Client: One acidic side chain stands out on this target, an aspartate on a strand where several binder side chains converge. The target is a lipocalin/cytosolic fatty-acid binding domain-containing protein from Daphnia, and the binder is a 72-residue minibinder.
Target sequence: MAELSGKFQLSDADEDNFDKIMEAVGVSEEKRVRGRSMRPTIQYSRNGDDYTMTYITGDGRELAHTFQLGVELDETTMDGRKVLSTYKRDGKNMIQHEKQENGLVIVYEREITGDELHVQISCGDLKAHRVFKKL
Starting binder sequence: MSDEEKREEFLEHLRSQARNFRRLSPNRSPEERRELARQLASVMYFYAEEFGVDAEFARREIEEFRREMAAQ

Predicted starting complex, target first:
Amino acid sequence: MAELSGKFQLSDADEDNFDKIMEAVGVSEEKRVRGRSMRPTIQYSRNGDDYTMTYITGDGRELAHTFQLGVELDETTMDGRKVLSTYKRDGKNMIQHEKQENGLVIVYEREITGDELHVQISCGDLKAHRVFKKL
Amino acid sequence: MSDEEKREEFLEHLRSQARNFRRLSPNRSPEERRELARQLASVMYFYAEEFGVDAEFARREIEEFRREMAAQ
């Protein structure tokens, strides 16, 4: 099983498609513009049944989400949305269903292949694909 | 936002972490519960800055959260 482990820096942002998804779930233009300048690092770690996904900003601040598979949790996204997230494994994929306050669901499918973390993102018919490179 | 509104928003997010703790804490040892409380609390430092809440207020609330969760 390809464990989500290590540090990965955003390399291919798919900004146009990602922006459409963020707009659809209500992220303001101001926040979307600010987000395009961010180049976050994602760090994954695991301790037993606990997974931690940490976003590290360019100034070194960390936003960590701790979760267990199958347990729905309150999360606040980097852009400030209050959501309900549930994570599950499907083979090498870590799948997150992120339920928005308005009822829309973003699905993230994350898989490590070699030195790359691939993140497939969908919301209804909207799709984006982001690539992070291992540090 | 007024200072009072900022504090209430921060506290609501802290209550969300308390809900998460209850969902994640079953079947854990006292040591594991303390670490879980630390992990769930750590995000609140990020939010204190994002919401513009007084740093000392946020630190006190976060420390109390950790103690309360670890004692459960």
How does the binder meet that aspartate?

Consultant: It is target Asp74. From binder helix 1, Arg19 and Arg23 form salt bridges with it, and Asn20 hydrogen-bonds to its backbone. Nearby, binder Leu24 rests on target Gln68 and Leu73. Binder helix 2 covers target Leu63 with Val43, Phe46 and Tyr47, while its Glu49 and Glu50 pair with target Arg61. Nothing here has been measured in a lab: the structures are computed, and each effect is called from how a structure prediction model rates the interface. The starting design is the first reference.

Client: Take R28Y + Q39Y. Binder Arg28, in the loop, pairs with target Asp50, and Gln39 on helix 2 only grazes target Thr52 and Thr66. What happens?

Consultant: The candidate is predicted to bind much worse, so the reference stays. Tyr28 hydrogen-bonds to target Asp50 and Gln68, and Tyr39 still only grazes Thr66. These contacts don't explain so large a drop, and neither change can be blamed alone.

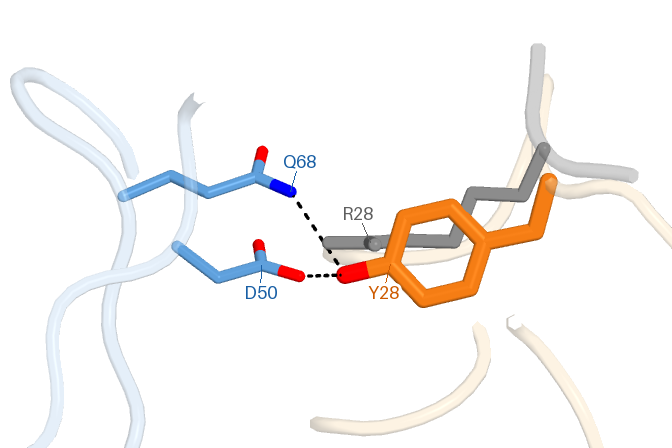
R28Y, with the old side chain gray, the new one orange, and target Asp50 and Gln68 blue. Here and below, any dashes link polar atoms that lie close in one sampled model; the description keeps to bonds found in a majority of the models.

Client: Next, R28A + Y47E. Arg28 is the partner of target Asp50. Tyr47, on helix 2, lies against target Leu63 and Thr76 and hydrogen-bonds to the Thr76 backbone.

Consultant: The predicted effect is strongly negative, and the reference is kept. The model no longer places the binder dependably. A likely reason is that a charged glutamate sits poorly beside greasy Leu63, though R28A came along too.

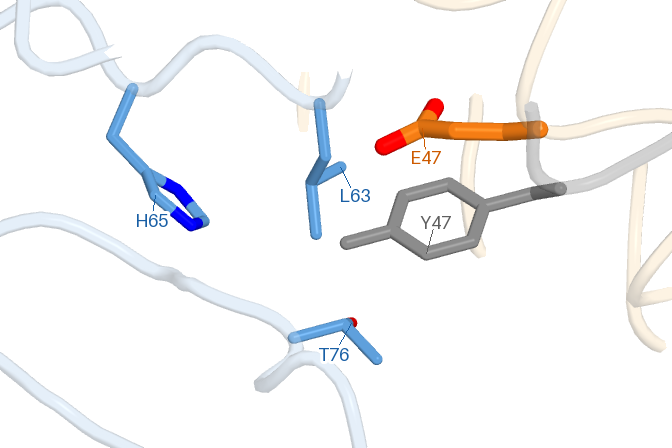
Y47E laid onto the earlier design's pose, with target Leu63, His65 and Thr76.

Client: What about R23K + Y47F + E49D? Arg23 touches target Leu73 and pairs with Asp74, Tyr47 has the contacts just described, and Glu49 pairs with target Arg61.

Consultant: Predicted affinity is essentially unchanged, so the reference stands. Lys23 lies along target Val71 and Leu73 and hydrogen-bonds to the Glu72 backbone. Phe47 touches Leu63, Thr76, Thr77 and Met78, while Asp49 lets go of Arg61. Perhaps the aromatic surface kept at 47 offsets the lost polar contacts.

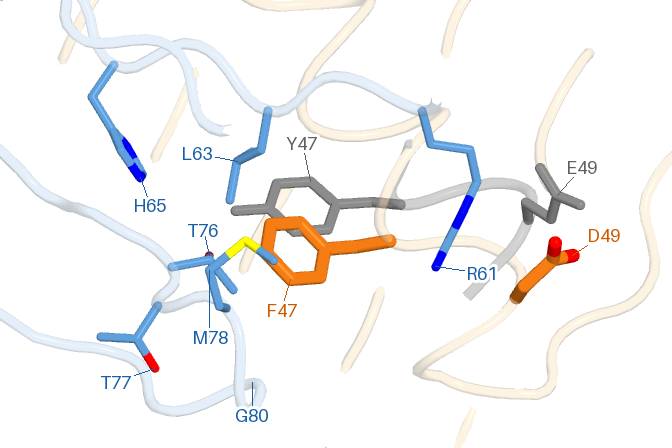
Y47F and E49D, with target Arg61, Leu63, His65, Thr76, Thr77, Met78 and Gly80.

Client: Now L24F + Q39N. Leu24 rests on target Gln68 and Leu73, and Gln39 grazes Thr52 and Thr66.

Consultant: This one is computed to be neutral and is not carried forward. Phe24 spreads onto target Phe67 and Val71 as well, and Asn39 touches Ala64. Tyr47, however, loses its hold on Leu63 and the Thr76 backbone, which may cancel what the larger ring gains.

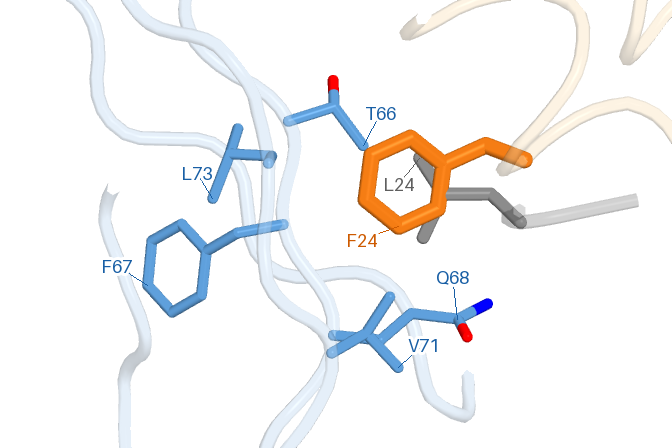
L24F, with target Thr66, Phe67, Gln68, Val71 and Leu73.

Client: And N20D + L24V? Asn20 touches target Leu73 and Asp74 and hydrogen-bonds to the Asp74 backbone; Leu24 is as before.

Consultant: It is a far poorer predicted binder, and the reference holds. No dependable placement remains. Asp20 would bring a negative charge up to target Asp74, so repulsion is a plausible cause, but L24V may share the blame.

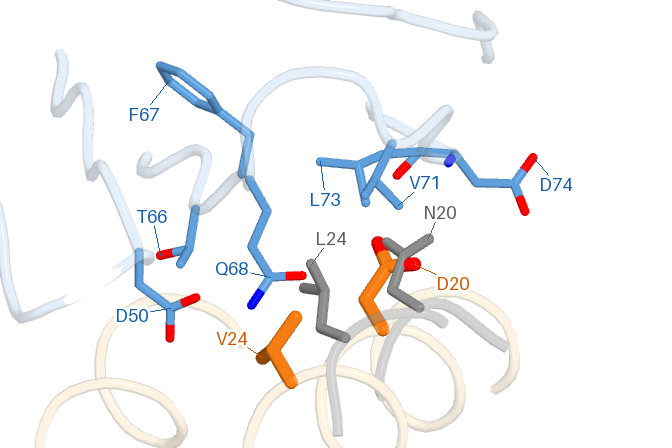
N20D and L24V, with target Asp50, Thr66, Phe67, Gln68, Val71, Leu73 and Asp74.

Client: Consider R23M + F46W + Y47R. Arg23 pairs with target Asp74, Phe46 lies against Arg61, Leu63 and Met78, and Tyr47 covers Leu63 and Thr76.

Consultant: The trio is computed to be very unfavorable, leaving the reference in place. Met23 touches target Val71 and Leu73 but gives up the salt bridge. Trp46 keeps the contacts of Phe46. Arg47 bonds to the Thr77 and Met78 backbones yet leaves Leu63, so a charge may suit this greasy spot badly. The three effects can't be separated.

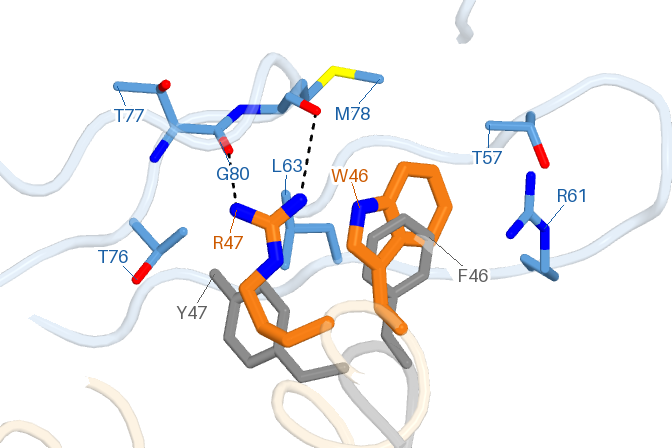
F46W and Y47R, with target Thr57, Arg61, Leu63, Thr76, Thr77, Met78 and Gly80.

Client: How about L24Q + E49D? Leu24 rests on target Gln68 and Leu73, and Glu49 pairs with Arg61.

Consultant: Predicted affinity is much lower, and the reference remains. Gln24 still touches Gln68 and Leu73 and adds a hydrogen bond to the Thr66 backbone, while Asp49 loses Arg61. E49D was also in the neutral R23K + Y47F + E49D, so suspicion leans toward a polar side chain replacing a greasy one at 24.

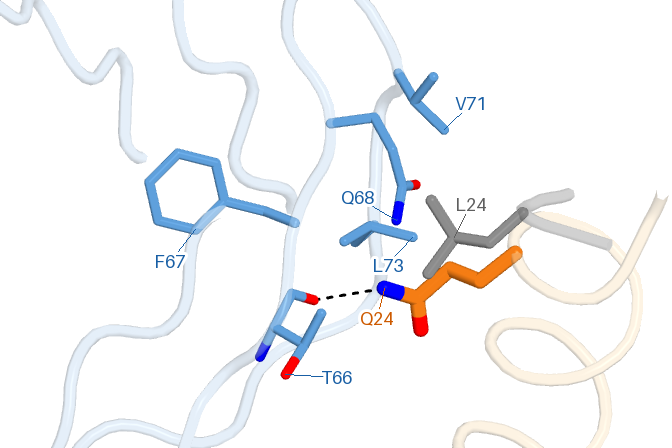
L24Q, with target Thr66, Phe67, Gln68, Val71 and Leu73.

Client: Then S16G + R28P + Y47F. Ser16 touches target Asp74, Arg28 pairs with Asp50, and Tyr47 covers Leu63 and Thr76.

Consultant: This candidate is predicted to bind better and becomes the new reference. Gly16 merely skims target Asp74, and Pro28 has no lasting contact. Phe47 reaches Leu63, Thr76, Thr77 and Met78, and Gln39 gains a hydrogen bond to Thr66. The broader greasy contact at 47 may help, but the changes came together.

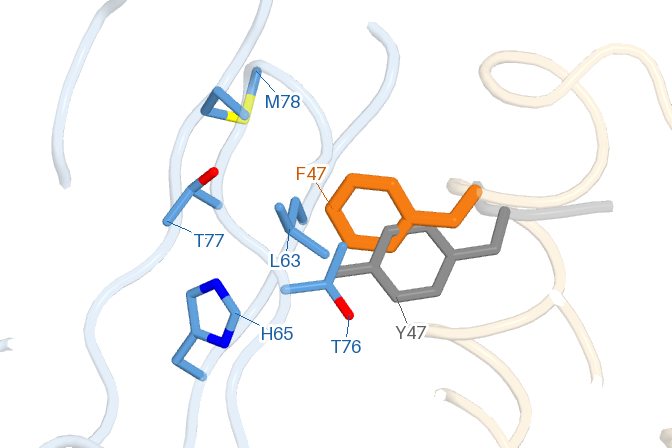
Y47F, with target Leu63, His65, Thr76, Thr77 and Met78.

Client: On that reference, Q17S + R19H + E49D. Gln17 skims target Asp74, Arg19 pairs with Asp74 while sitting near the like-charged Lys82, and Glu49 pairs with Arg61.

Consultant: The predicted effect is negative, and large, so the reference is unchanged. The model finds no reliable placement. Histidine is shorter than arginine and usually uncharged, so it is probably a weaker partner for Asp74, though Q17S is not ruled out.

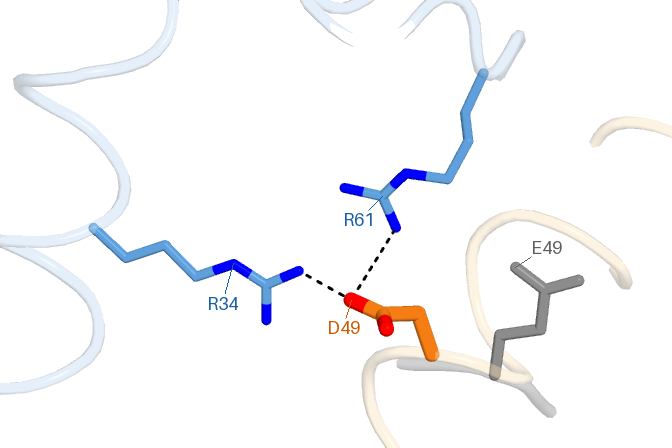
E49D, with target Arg34 and Arg61.

Client: What of E9R + E12D? On helix 1, Glu9 has only a marginal contact with target Gly80, and Glu12 has one with Lys82.

Consultant: It is computed to be favorable, and both changes enter the reference. Arg9 hydrogen-bonds to the Gly80 backbone despite lying near target Lys31, a like charge. Asp12 forms a salt bridge with Lys82. That new pairing of opposite charges is a likely contributor, but the two changes were not tested apart.

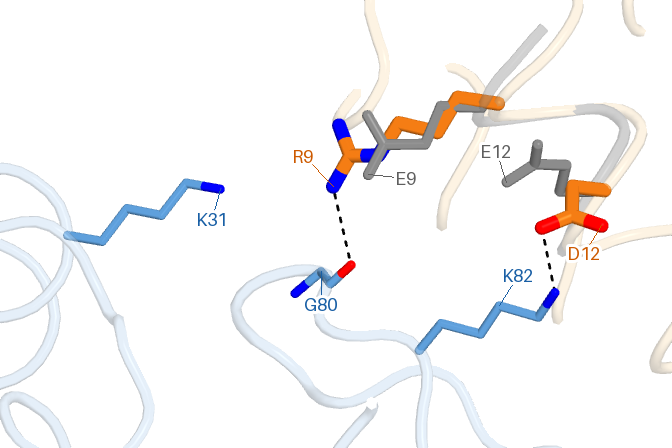
E9R and E12D, with target Lys31, Gly80 and Lys82.

Client: Next comes G16E + R19M. Gly16 skims target Asp74, and Arg19 holds its salt bridge there, close to Lys82.

Consultant: A much poorer predicted binder results, and the reference stays put. The binder's placement is again unreliable. Together the changes add a negative charge near Asp74 and remove a positive one, which probably leaves that aspartate badly matched.

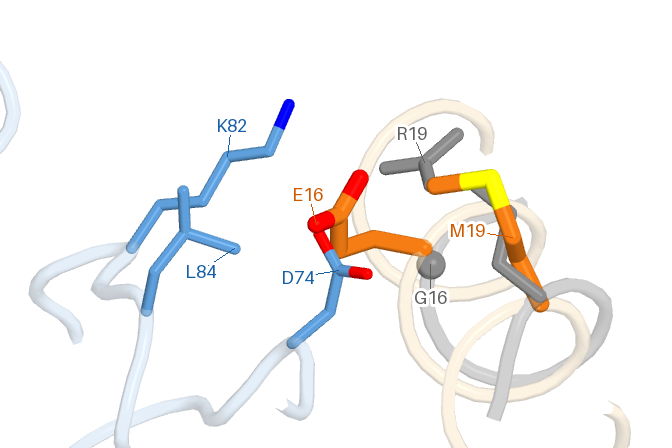
R19M and G16E laid onto the earlier design's pose, with target Asp74, Lys82 and Leu84.

Client: And P28Y + V43A? Pro28 holds nothing on the target, and Val43 lies against Leu63.

Consultant: The candidate is predicted to bind better, so it is the new reference. Tyr28 hydrogen-bonds to target Asp50 and lies against it. Ala43 only skims Leu63 and Ala64, while Gln39 now touches Ala64 and His65. The polar contact with Asp50 may outweigh the smaller side chain at 43. Tyrosine at 28 is evidently not harmful in every setting, despite the poor result for R28Y + Q39Y.

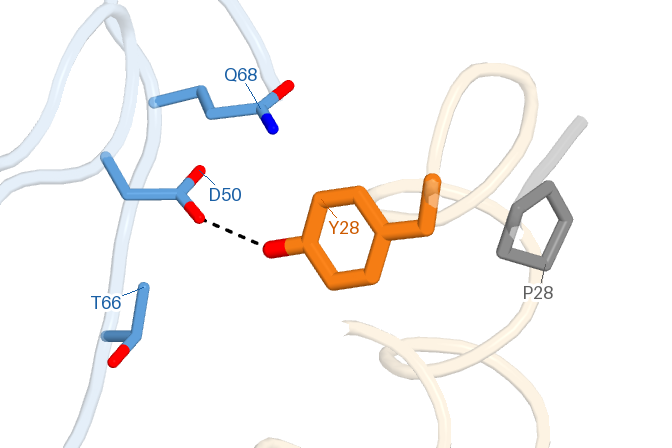
P28Y, with target Asp50, Thr66 and Gln68.

Client: Try R34E + E49D. Arg34, on helix 2, has no lasting target contact, and Glu49 pairs with Arg61.

Consultant: The predicted effect is close to nil, and the reference is retained. Glu34 also stays clear of the target, and Asp49 keeps the salt bridge with Arg61, as its matching charge would suggest.

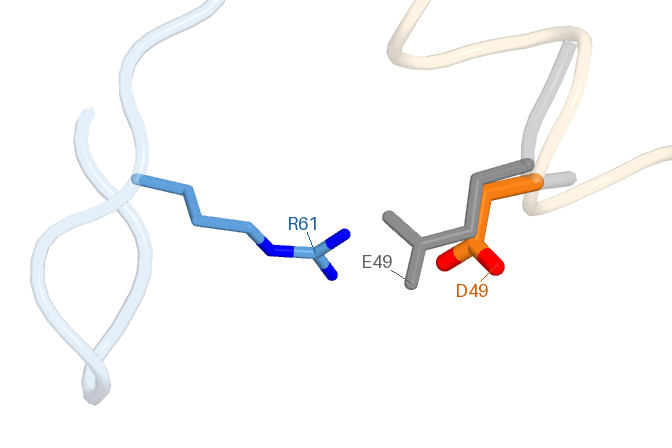
E49D, with target Arg61.

Client: H13Y + R66K, then. His13 hydrogen-bonds to target Thr76, and Arg66, on helix 3, meets nothing on the target.

Consultant: Neither gain nor loss is predicted, so the reference stands. Tyr13 lies against Thr76 without the hydrogen bond, and Lys66 remains out of contact. The larger aromatic surface perhaps makes up for the lost bond.

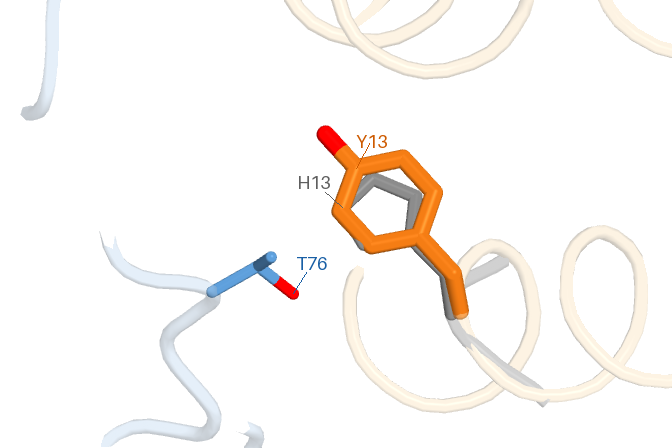
H13Y, with target Thr76.

Client: What does N20G + L24N do? Asn20 hydrogen-bonds to the target Asp74 backbone and touches Leu73. Leu24 covers Phe67, Gln68 and Leu73, and its own backbone bonds to Gln68.

Consultant: It is computed to be very unfavorable, and the reference is kept. The pose is no longer dependable. Glycine has no side chain to replace asparagine's bond, a plausible cause, but the polar Asn24 may matter equally.

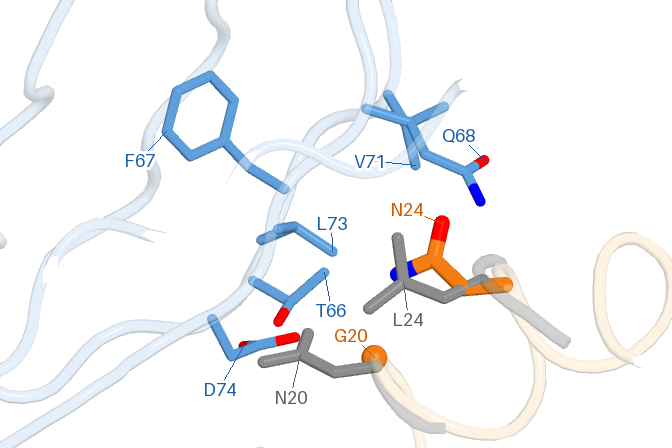
L24N and N20G laid onto the earlier design's pose, with target Thr66, Phe67, Gln68, Val71, Leu73 and Asp74.

Client: R23K + E49D? In this reference Arg23 touches target Val71 and hydrogen-bonds to the Glu72 backbone, and Glu49 pairs with Arg61.

Consultant: Predicted affinity holds level, and the reference does not change. Lys23 repeats both contacts of Arg23, probably because it is also long and positive. Asp49 now only skims Arg61.

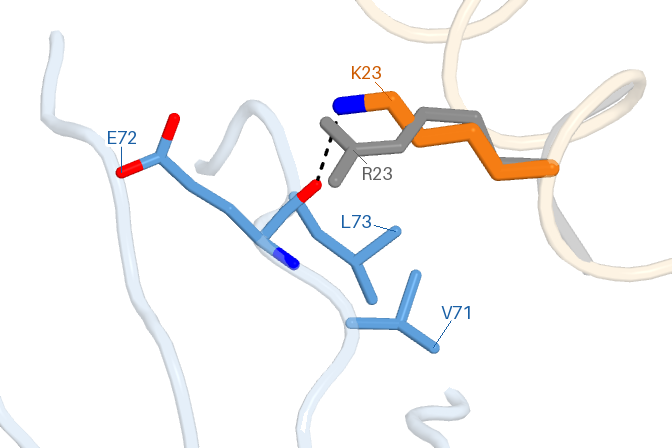
R23K, with target Val71, Glu72 and Leu73.

Client: Now R23E + Y28F + F46Y. Arg23 is as just described, Tyr28 bonds to target Asp50, and Phe46 covers Arg61, Leu63 and Met78.

Consultant: This is predicted to bind far worse, so the reference survives. No trustworthy placement is left. Glu23 would put a negative charge near target Glu72 and Asp74, a likely problem, though the other two changes can't be cleared.

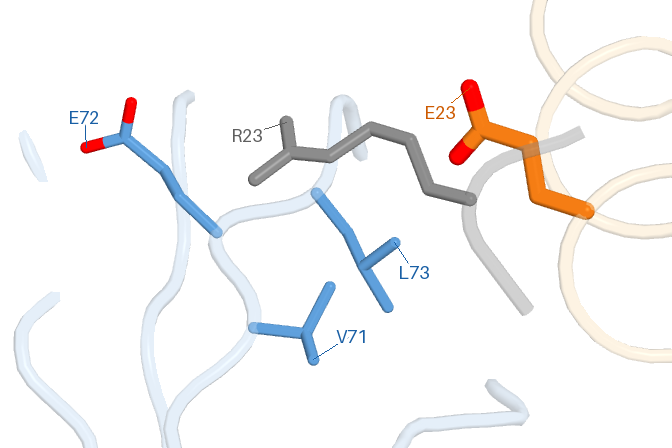
R23E, with target Val71, Glu72 and Leu73.

Client: Q17D + L24F. Gln17 hydrogen-bonds to the target Asp74 backbone, and Leu24 covers Phe67, Gln68 and Leu73, with its backbone bonded to Gln68.

Consultant: The predicted effect is sharply negative, and the reference remains. Asp17 loses its target contact, plausibly through repulsion from Asp74. Phe24 touches Thr66, Phe67, Gln68 and Leu73 but drops the backbone bond, so its share is uncertain.

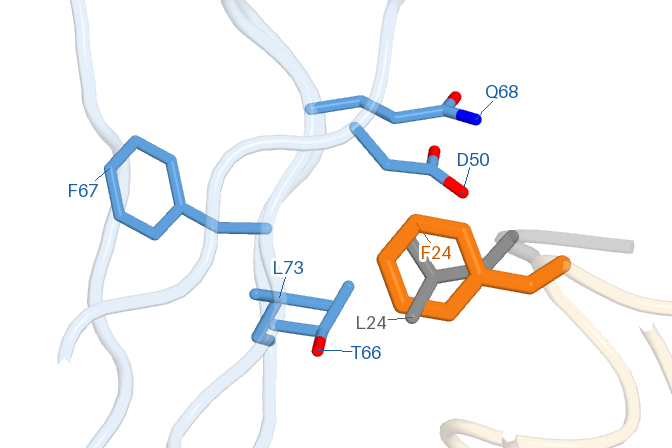
L24F, with target Asp50, Thr66, Phe67, Gln68 and Leu73.

Client: R23K + Y28K + A70L. Arg23 bonds to the target Glu72 backbone, Tyr28 to Asp50, and Ala70, on helix 3, touches nothing there.

Consultant: No real change is predicted, and the reference is kept. Lys23 holds Glu72 and touches Val71 and Leu73, Lys28 forms a salt bridge with Asp50, and Leu70 stays out of contact. A positive charge at 28 probably suits Asp50 about as well as tyrosine's hydrogen bond does.

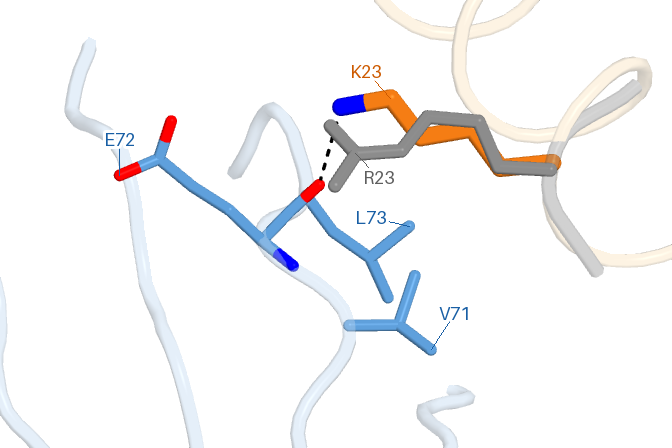
R23K, with target Val71, Glu72 and Leu73.

Client: Which design ends up best, and what does this target want from a binder?

Consultant: The best is the reference set by P28Y + V43A. It is predicted to bind far better than the start, from which it differs by E9R, E12D, S16G, R28Y, V43A and Y47F.
Final binder sequence: MSDEEKRERFLDHLRGQARNFRRLSPNYSPEERRELARQLASAMYFFAEEFGVDAEFARREIEEFRREMAAQ

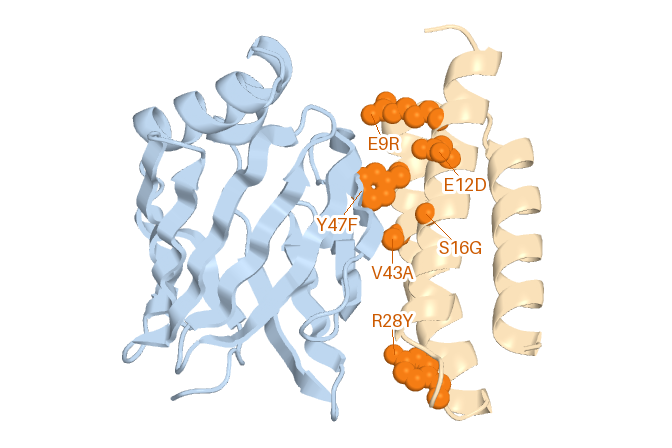
The whole final complex, target pale blue and binder pale orange, with the side chains that differ from the start as orange spheres.

Consultant: Around target Asp74, the predictions favor arginine at binder 19, asparagine at 20, and arginine or lysine at 23. They disfavor candidates that bring acids to 16, 17, 20 or 23, always in company with other changes. Position 24 seems to want a greasy side chain: leucine serves well, phenylalanine gives mixed results, and valine, glutamine and asparagine appear only in losing candidates. Against target Leu63, phenylalanine is favored at 47 and charge is not; phenylalanine at 46 is the safe choice, since tryptophan and tyrosine were seen only in losing combinations. Tyrosine or lysine at 28 can engage Asp50, although proline there also featured in an improvement. An acid at 12 suits Lys82, and one at 49 suits Arg61, with aspartate tolerated in several neutral candidates. Because every candidate combined changes, these are leanings, not isolated effects, and whether any of these designs truly binds is unknown.